Engineer: This site mixes acidic side chains, which are costly to pull out of water, with leucines and tyrosines that offer surface to bury. How does an antibody cover both? The target is a DUF2513 domain-containing protein from Pseudomonas: MKRCLHFSAALLIYLEDTLDPLGADSYDLLNYFSDQLNAEEENEQALLQDRLSYHLAILEGAALIRGQTQEGDESLYYTLTWAGHDYLDAHRSDAPRSYAGLL

The starting antibody Fv is: VH: EVQLVESGGGVVQPGGSLRLSCVASGFTFSRLNINWVRQAPGKGLEWVAFVSYDGDQKYYAESVRGRFTISRDDSKNTVFLQMDSLRPEDTAIYYCAKGVFQFLLYGAVYWLSHWGQGTLVTVSS VL: QSALTQPASVSGSPGQSITISCTGTSSEIEDNRSISWYRQHPGEAPKAIIFDVSKRLSGISNRFSGSKFGNTASLTISGLQAEDEADYYCAAYAPKSPWLFGGGTKVTVL

In silico complex, binder last:
């Protein structure tokens, strides 16, 4: 599995635009990118979930995002870190013009 | 700690209606993804319906499609299951269950982490 | 009728190991569906015991283990105890799809 800079930038922009101070959970991310990528079929959903899992893991490993749980809720909520904002500010040109073909 | 309490069960005649409630408490933020799962007497578990935390995604088992409607009222931390055109085969204990969805390193994982005690629906003449 | 096939019953003596199978199609089990297991004691609600095929929930004994090979998921209970007498359900799930449950397996401790 390869790192996609376009997909990474799209993830960071989504988190930047998220108004909820807890950030976005796994369902928020899946729903948004499912809609943007027209991932309606079961095989397309599987590919999207694998890409989301991979990129969330490497972005968190690079300390660009932070995943947290809340007491009584095992769901992960993702926010940008300071470094994530800095990275996005320097790399907005990596954002895709269209989400088509990002699967 | 999340608690889920179902209510609204009872005895109805075929063709009747009931509205079940699932009240959630003990969490910091109202972001519950809720499933209804039923269990007929002496039988196994059967998934019935799902509503996402934002209400935008709703799915139904084929056996109830067009007869049951799931909805939520976030101001009351409550999910509803409106059951219309009830049939004897809808007789069951109805559970609400909290869905958990996480992205892990190499995949997504899902399970039903918290279950209510259930509410009994009996459809008989 | 269940989407996934489990044996109706399995029994064992205290201290023995038992295995419960859960079989579906390739798209139900083998592919990217999340597998979980639930225990239901008589008169109680189901309780999650295993998620992601093999991961135990907090507070679940390491006597419980899960595995998957091909289109069959398995739950193994080692060191069988009287408290393990219950009904056990496998489930398979992917987003935007129905939850699939097995028909349930009654475990009897002899």
């Amino acid at each position: 599995m390869k790192r996609c800079l376009h997909f990474s930038a799209a993830l960071l922009i989504y988190l930047e635009d998220t108004l909820d101070p807890l950030g976005a959970d796994s369902y928020d991310l899946l729903n948004y990118f499912s809609d943007q990528l027209n991932a309606e079929e079961e095989n397309e959903q599987a590919l999207l979930q694998d890409r989301l899992s991979y990129h969330l893991a490497i972005l968190e490993g690079a300390a660009l995002i932070r995943g947290q749980t809340q007491e009584g809720d095992e769901s992960l909520y993702y926010t940008l870190t300071w470094a994530g904002h800095d990275y996005l500010d320097a790399h907005r040109s990596d954002a895709p013009r269209s989400y088509a073909g990002l699967l | 700690e999340v608690q889920l309490v179902e209510s609204g069960g009872g005895v109805v005649q075929p063709g009747g209606s009931l509205r079940l409630s699932c009240v959630a408490s003990g969490f910091t933020f109202s972001r519950l993804n809720i499933n209804w799962v039923r269990q007929a007497p002496g039988k196994g578990l059967e998934w019935v319906a799902f509503v996402s935390y934002d209400g935008d995604q709703k799915y139904y088992a084929e056996s109830v499609r067009g007869r049951f409607t799931i909805s939520r009222d976030d101001s009351k931390n409550t999910v509803f299951l409106q059951m219309d055109s009830l049939r004897p085969e809808d007789t069951a204990i109805y559970y609400c269950a909290k869905g958990v969805f996480q992205f892990l390193l190499y995949g997504a994982v899902y399970w039903l982490s918290h279950w209510g005690q259930g509410t009994l629906v009996t459809v008989s003449s | 009728q269940s989407a996934l096939t489990q044996p109706a019953s399995v029994s064992g003596s205290p201290g023995q190991s038992i295995t419960i199978s859960c079989t579906g199609t390739s798209s139900e089990i083998e592919d990217n569906r999340s597998i979980s297991w639930y225990r239901q004691h008589p008169g109680e609600a189901p309780k999650a015991i295993i998620f992601d095929v093999s991961k135990r929930l907090s507070g679940i004994s390491n006597r419980f283990s899960g595995s998957k090979f091909g289109n069959t998921a398995s739950l193994t209970i080692s060191g069988l105890q009287a408290e393990d007498e219950a009904d056990y359900y496998c489930a398979a799930y992917a987003p935007k799809s129905p939850w699939l449950f097995g028909g349930g397996t009654k475990v009897t401790v002899l």

Analyst: The structures and binding outcomes here all come from computational prediction, not measurement. Numbering is sequential along each chain rather than by an antibody scheme. Binder residues are labelled heavy or light, and unlabelled residues belong to the target.

Engineer: What comes of the first step, heavy Y53L in CDR-H2 with heavy Y110R in CDR-H3?

Analyst: Predicted binding is about the same, so the start remains the incumbent, our best design so far. The leucine still rests against Y27 but gives up the tyrosine's packing and hydrogen bond with D28. The arginine only grazes L30 and Q49, where heavy Y110 hydrogen-bonds to Q49. The contacts don't explain why these losses cost so little.

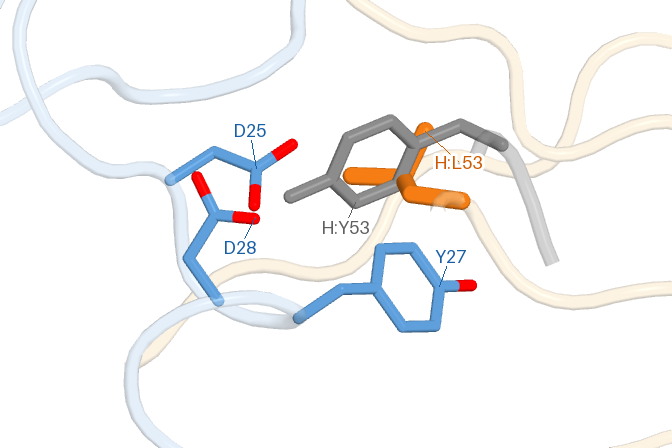
Heavy Y53L beside target D25, Y27 and D28, with the old side chain gray, the new one orange and target residues blue. Only one of the repeated predictions is pictured each time, with dashes for its possible hydrogen bonds; only those that persist from model to model count as bonds in the text.

Engineer: What about heavy F50L in CDR-H2 with light N32K in CDR-L1?

Analyst: The pair is predicted to impair binding and is dropped. In the incumbent, heavy F50 lies against Y27 and light N32 against A46. The variant has no reliable modelled placement, so neither its contacts nor the responsible substitution can be identified.

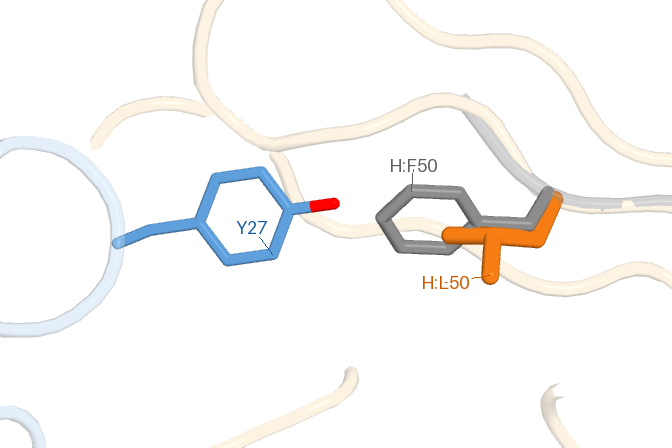
Heavy F50L near target Y27, with the variant overlaid on the earlier design's pose.

Engineer: And heavy Y106G, in CDR-H3?

Analyst: This is expected to be a stronger binder and becomes the incumbent. Neither residue keeps a steady hold on the target, and heavy F50 loses its packing with Y27, so contacts don't account for the gain. Glycine may let the loop adopt a more suitable shape.

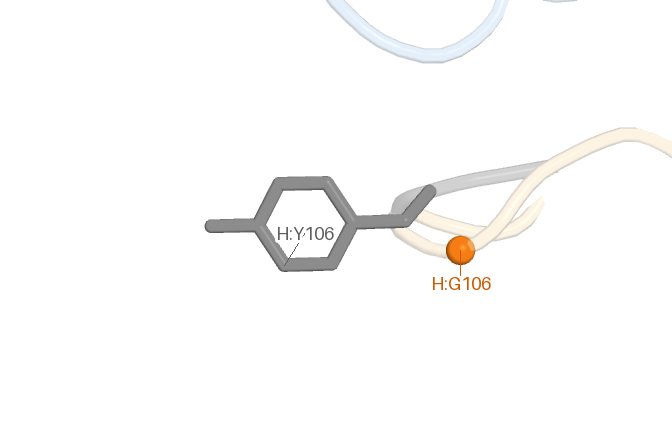
Heavy Y106G, with no target residue close enough to draw.

Engineer: How does heavy N33S in CDR-H1 fare with heavy G107L in CDR-H3?

Analyst: It is predicted to bind far worse, and the incumbent stays. Beforehand, heavy N33 just brushes Y27, while heavy G107 skims D50 and S53. The variant cannot be placed with confidence. Leucine might crowd the target helix, though the serine could also contribute.

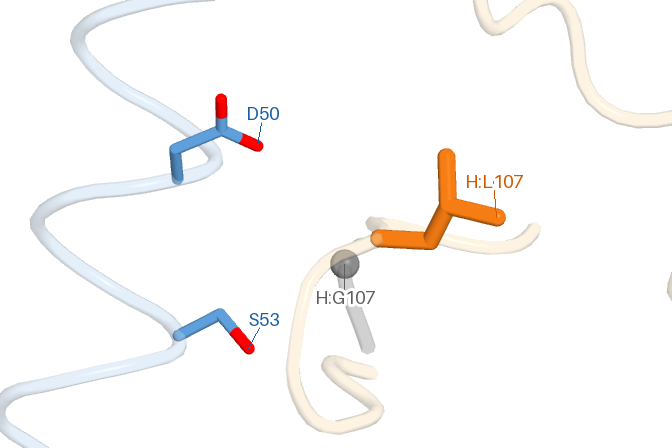
Heavy G107L with target D50 and S53.

Engineer: What does light P95F do in CDR-L3?

Analyst: It leaves predicted binding essentially unchanged and isn't kept. Proline touches Q49, whereas phenylalanine reaches Y27, L30 and N31. Meanwhile, the backbone hydrogen bond between heavy F101 and S26 disappears, as does the salt bridge from light R33 to E42, perhaps offsetting the new packing.

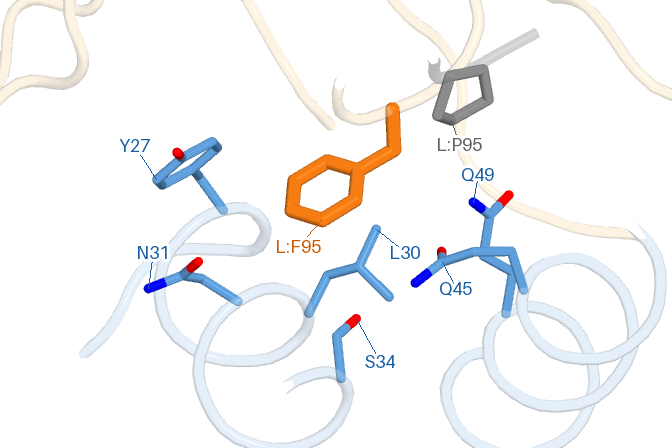
Light P95F among target Y27, L30, N31, Q45 and Q49.

Engineer: Suppose CDR-H2 takes heavy Y53S and heavy D54E.

Analyst: The variant is expected to bind about as well, so the incumbent holds. Serine loses the ring's packing on Y27 and its hydrogen bond to D28. Glutamate brings negative charge near D28, where the aspartate merely brushes Y27 and N31. These look like costs, which renewed packing between heavy F50 and Y27 may partly repay.

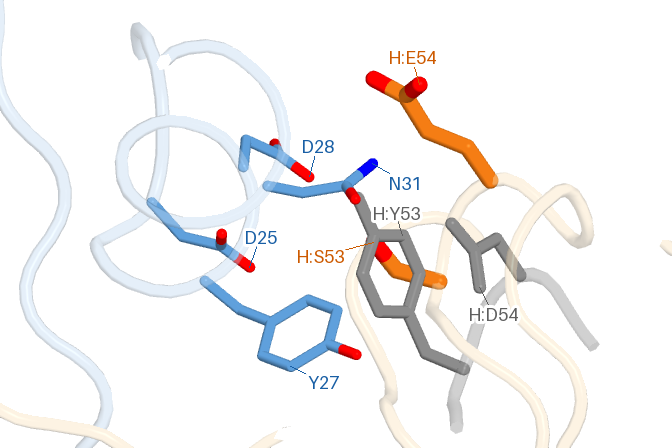
Heavy Y53S and heavy D54E beside target D25, Y27, D28 and N31.

Engineer: What follows from heavy S52M in CDR-H2 and heavy V100R in CDR-H3?

Analyst: A much poorer predicted binder, which is set aside. The original serine sits against Y27 and the valine against E74, but the variant yields no trustworthy pose. Arginine might seem suited to this acidic loop, yet both replacements are longer, and either may lack room.

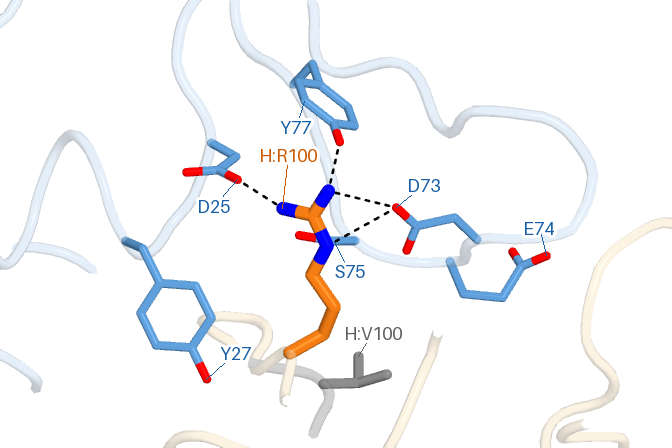
Heavy V100R near target D25, Y27, D73 and E74.

Engineer: And heavy Y110F on its own?

Analyst: It is predicted to bind worse, so tyrosine stays. Removing the hydroxyl removes the hydrogen bond to Q49, leaving only a glancing contact, and heavy V100 comes away from E74. The hydroxyl appears useful here, though hardly indispensable, since the earlier pair containing heavy Y110R loses that bond without a net penalty.

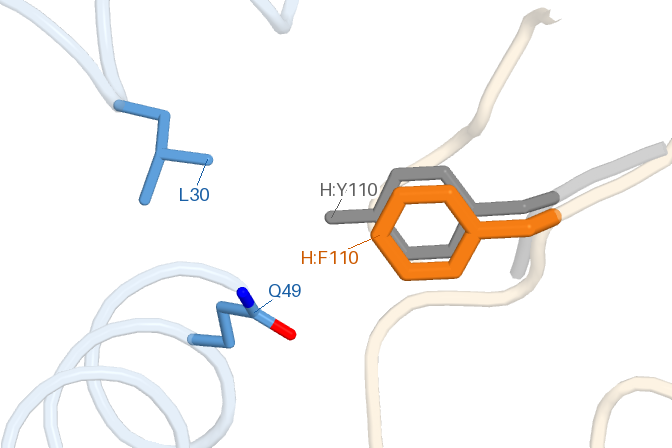
Heavy Y110F with target L30 and Q49.

Engineer: What if heavy F101L in CDR-H3 accompanies light P95F?

Analyst: Together they are predicted to improve binding greatly, and both enter the incumbent. Leucine preserves the backbone hydrogen bond to S26 and the packing on S26, Y27 and L30. Light F95 trades proline's contact with Q49 for Y27, L30 and Q45. Since light P95F alone makes little difference, the leucine matters, either independently or in partnership. Both touch Y27 and L30, so a smaller heavy-chain residue may make space for the light-chain ring.

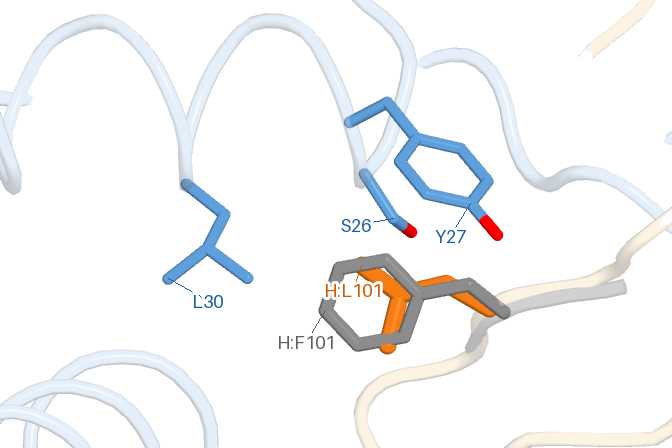
Heavy F101L against target S26, Y27 and L30.

Engineer: How about heavy F103S, further along that loop?

Analyst: That is expected to be a far weaker binder and is discarded. The phenylalanine nestles among S26, Q49, L52, S53 and L56. Serine hydrogen-bonds to S26 and still touches S53, but no longer reaches the leucines, and heavy L101 loses its bond to S26. New polar contacts apparently cannot replace burial of this hydrophobic patch.

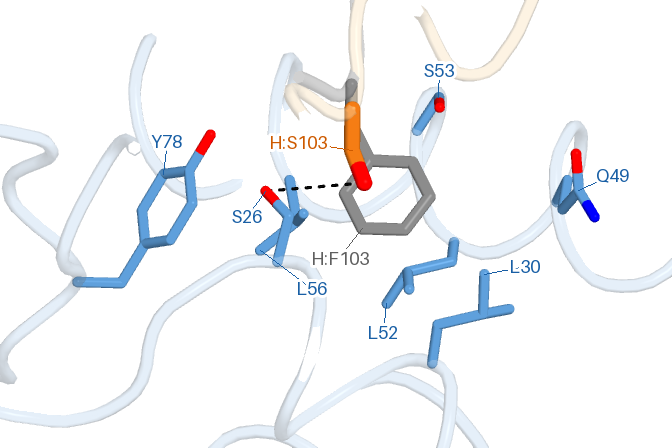
Heavy F103S among target S26, Q49, L52, S53 and L56.

Engineer: What happens with heavy Y53R plus heavy G99Q in CDR-H3?

Analyst: The design is predicted to bind better, and both substitutions carry forward. Arginine retains the packing on Y27 and replaces the hydrogen bond to D28 with salt bridges to D25 and D28. Glutamine hydrogen-bonds to Y27, which glycine scarcely reaches. Charge pairing and the added polar bond are both plausible contributors, and this step doesn't separate them.

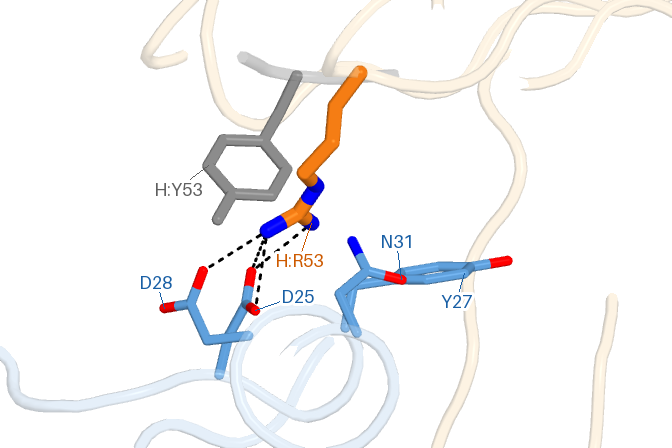
Heavy Y53R beside target D25, Y27, D28 and N31.

Engineer: And heavy R53Y together with light F95L?

Analyst: This is a poorer predicted binder, leaving the incumbent in place. Tyrosine hydrogen-bonds to D28 again but forfeits the salt bridges. Light F95 now lies along E41, E42 and Q45, and leucine keeps only E42 and Q45. Lost charge pairing, reduced packing or both could be responsible.

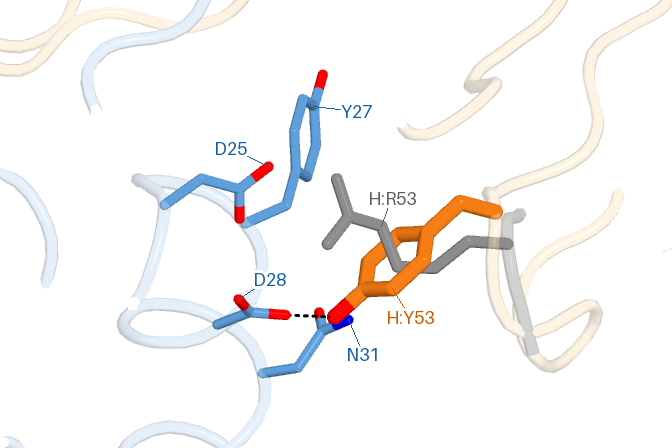
Heavy R53Y with target D25, Y27, D28 and N31.

Engineer: Where does heavy F27V in CDR-H1 with heavy G107R lead?

Analyst: To much weaker predicted binding, so neither is adopted. Valine hardly reaches D73, against which the phenylalanine rests. Arginine keeps the backbone hydrogen bond to S53, but neighbouring heavy A108 loses its own. A side chain in place of glycine may disturb the loop, though its effect can't be separated from losing the ring.

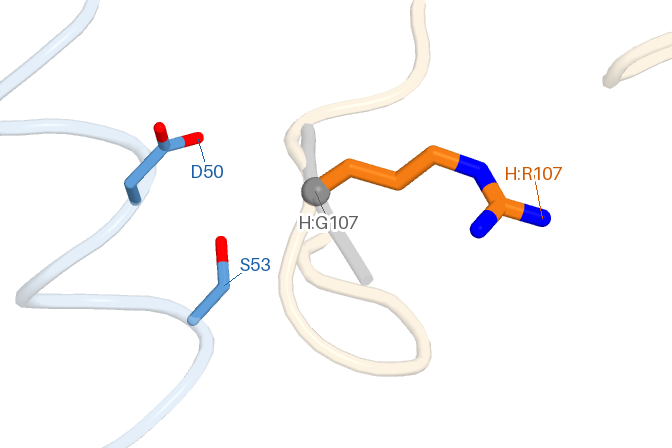
Heavy G107R near target D50 and S53.

Engineer: What about heavy G107E with light F95Y?

Analyst: They are predicted to impair binding severely, and the incumbent stands. Glutamate retains the backbone bond to S53 but sits near the like charge of D50, and heavy A108 again loses its bond. Tyrosine exchanges packing on E41 for a hydrogen bond to the E40 backbone. Repulsion alone wouldn't explain the leucine and arginine variants at heavy position 107. A need for glycine's size or flexibility fits them all, although each includes another substitution.

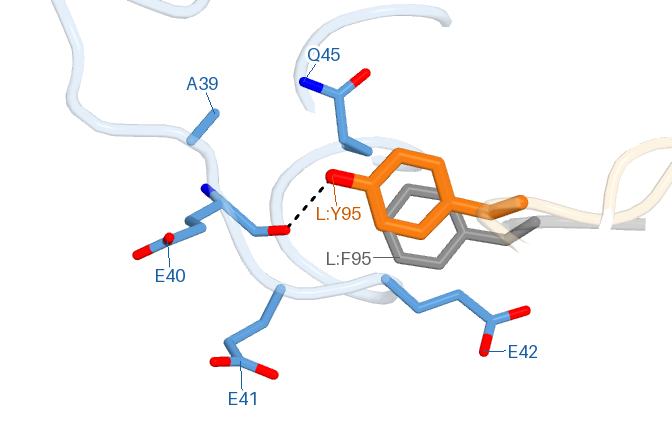
Light F95Y beside target E40, E41, E42 and Q45.

Engineer: How do heavy L101A and heavy F103R fare together?

Analyst: The variant is expected to be a much weaker binder and isn't retained. The antibody shifts on the target. Alanine leaves the leucine's place by S26, Y27 and L30 for D25, S75 and L76, while arginine abandons the phenylalanine's patch and only skirts L76 and Y78. The original hydrophobic pair probably anchors the pose.

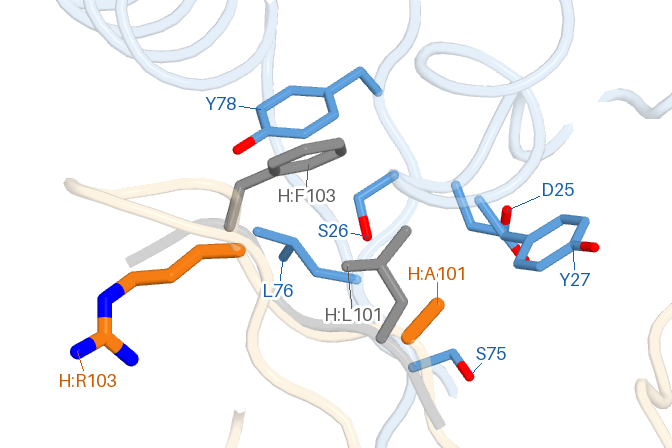
Heavy L101A and heavy F103R near target D25, S26, Y27, S75, L76 and Y78, with the old binder overlaid on the new pose.

Engineer: Take heavy R31W in CDR-H1 with heavy Q102V in CDR-H3.

Analyst: That combination is predicted to bind worse and is left behind. Arginine forms salt bridges with D20, D25 and D28 and leans on Y77, whereas tryptophan finds no lasting contact. Valine still meets L76 but cannot make glutamine's hydrogen bond to the E74 backbone. Either loss of polar pairing could matter.

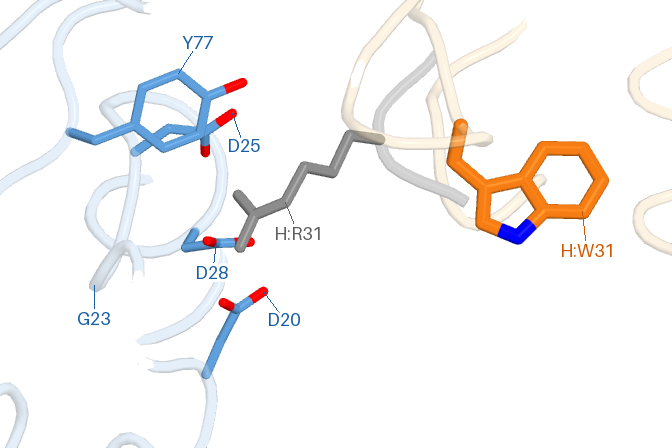
Heavy R31W with target D20, D25, D28 and Y77.

Engineer: And heavy D54L with heavy L101I?

Analyst: It is a far poorer predicted binder, so the incumbent is unchanged. Heavy L54 packs against D28, where aspartate only brushes N31. Isoleucine keeps S26 and Y27 as neighbours but loses L30 and the backbone bond to S26. The pose moves, separating heavy R31 from D25 and D28. Branching next to the backbone may fit badly at heavy position 101, but heavy D54L could also drive the shift.

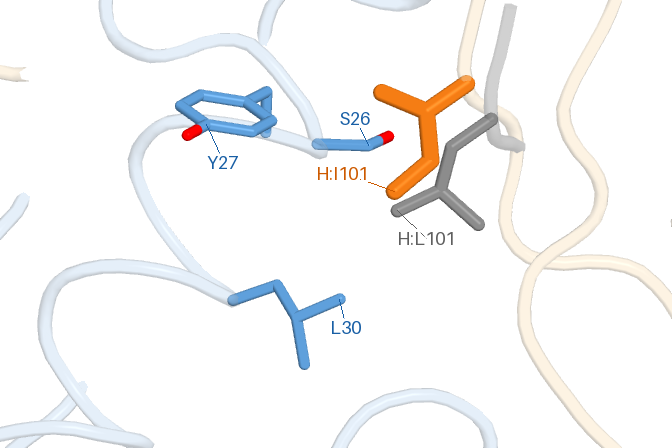
Heavy L101I beside target S26, Y27 and L30.

Engineer: What does heavy S113G do in CDR-H3?

Analyst: Predicted binding stays about level, and serine is kept. Glycine gives up most of the contact with E74, which instead gains a salt bridge from heavy K98 and a hydrogen bond from heavy H114. Those may compensate.

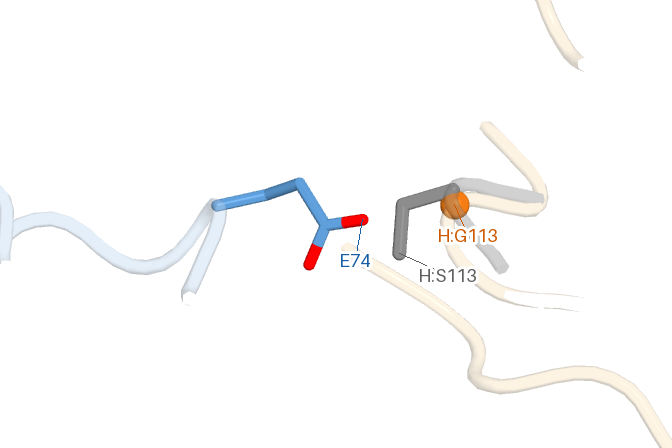
Heavy S113G next to target E74.

Engineer: Which design comes out best overall?

Analyst: The incumbent carrying heavy Y53R, heavy G99Q, heavy F101L, heavy Y106G and light P95F. It is predicted to bind far better than the start, with a confidently modelled interface. Its sequence is: VH: EVQLVESGGGVVQPGGSLRLSCVASGFTFSRLNINWVRQAPGKGLEWVAFVSRDGDQKYYAESVRGRFTISRDDSKNTVFLQMDSLRPEDTAIYYCAKQVLQFLLGGAVYWLSHWGQGTLVTVSS VL: QSALTQPASVSGSPGQSITISCTGTSSEIEDNRSISWYRQHPGEAPKAIIFDVSKRLSGISNRFSGSKFGNTASLTISGLQAEDEADYYCAAYAFKSPWLFGGGTKVTVL

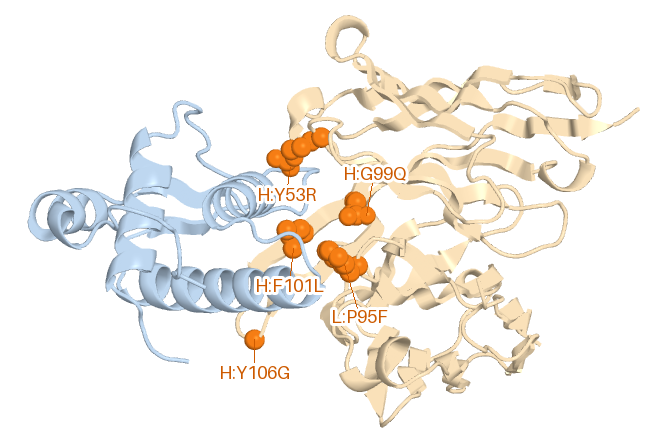
The whole final complex, with the target pale blue, the binder pale orange and side chains that differ from the start as orange spheres.

Engineer: So what does this target want from a binder?

Analyst: The predictions favor a hydrophobic centre, with the ring of heavy F103 against L52 and L56 and leucine at heavy 101 against Y27 and L30, accompanied by phenylalanine at light 95. Around it they favor arginines at heavy 31 and heavy 53 facing the aspartate cluster, and hydrogen bonds from heavy Q99 to Y27, heavy Q102 to the E74 backbone and heavy Y110 to Q49. Glycine is preferred to tyrosine at heavy 106, and probably suits heavy 107, where the backbone meets S53.

They disfavor a small polar residue at heavy 103 and phenylalanine at heavy 110. With less certainty, because the evidence comes from paired substitutions, they also argue against charge at heavy 103, alanine or isoleucine at heavy 101, bulk at heavy 107 and removing the positive charge at heavy 31. Even on this acidic surface, adding arginine is no general remedy: it appears to help where it can reach carboxylates while preserving the packing.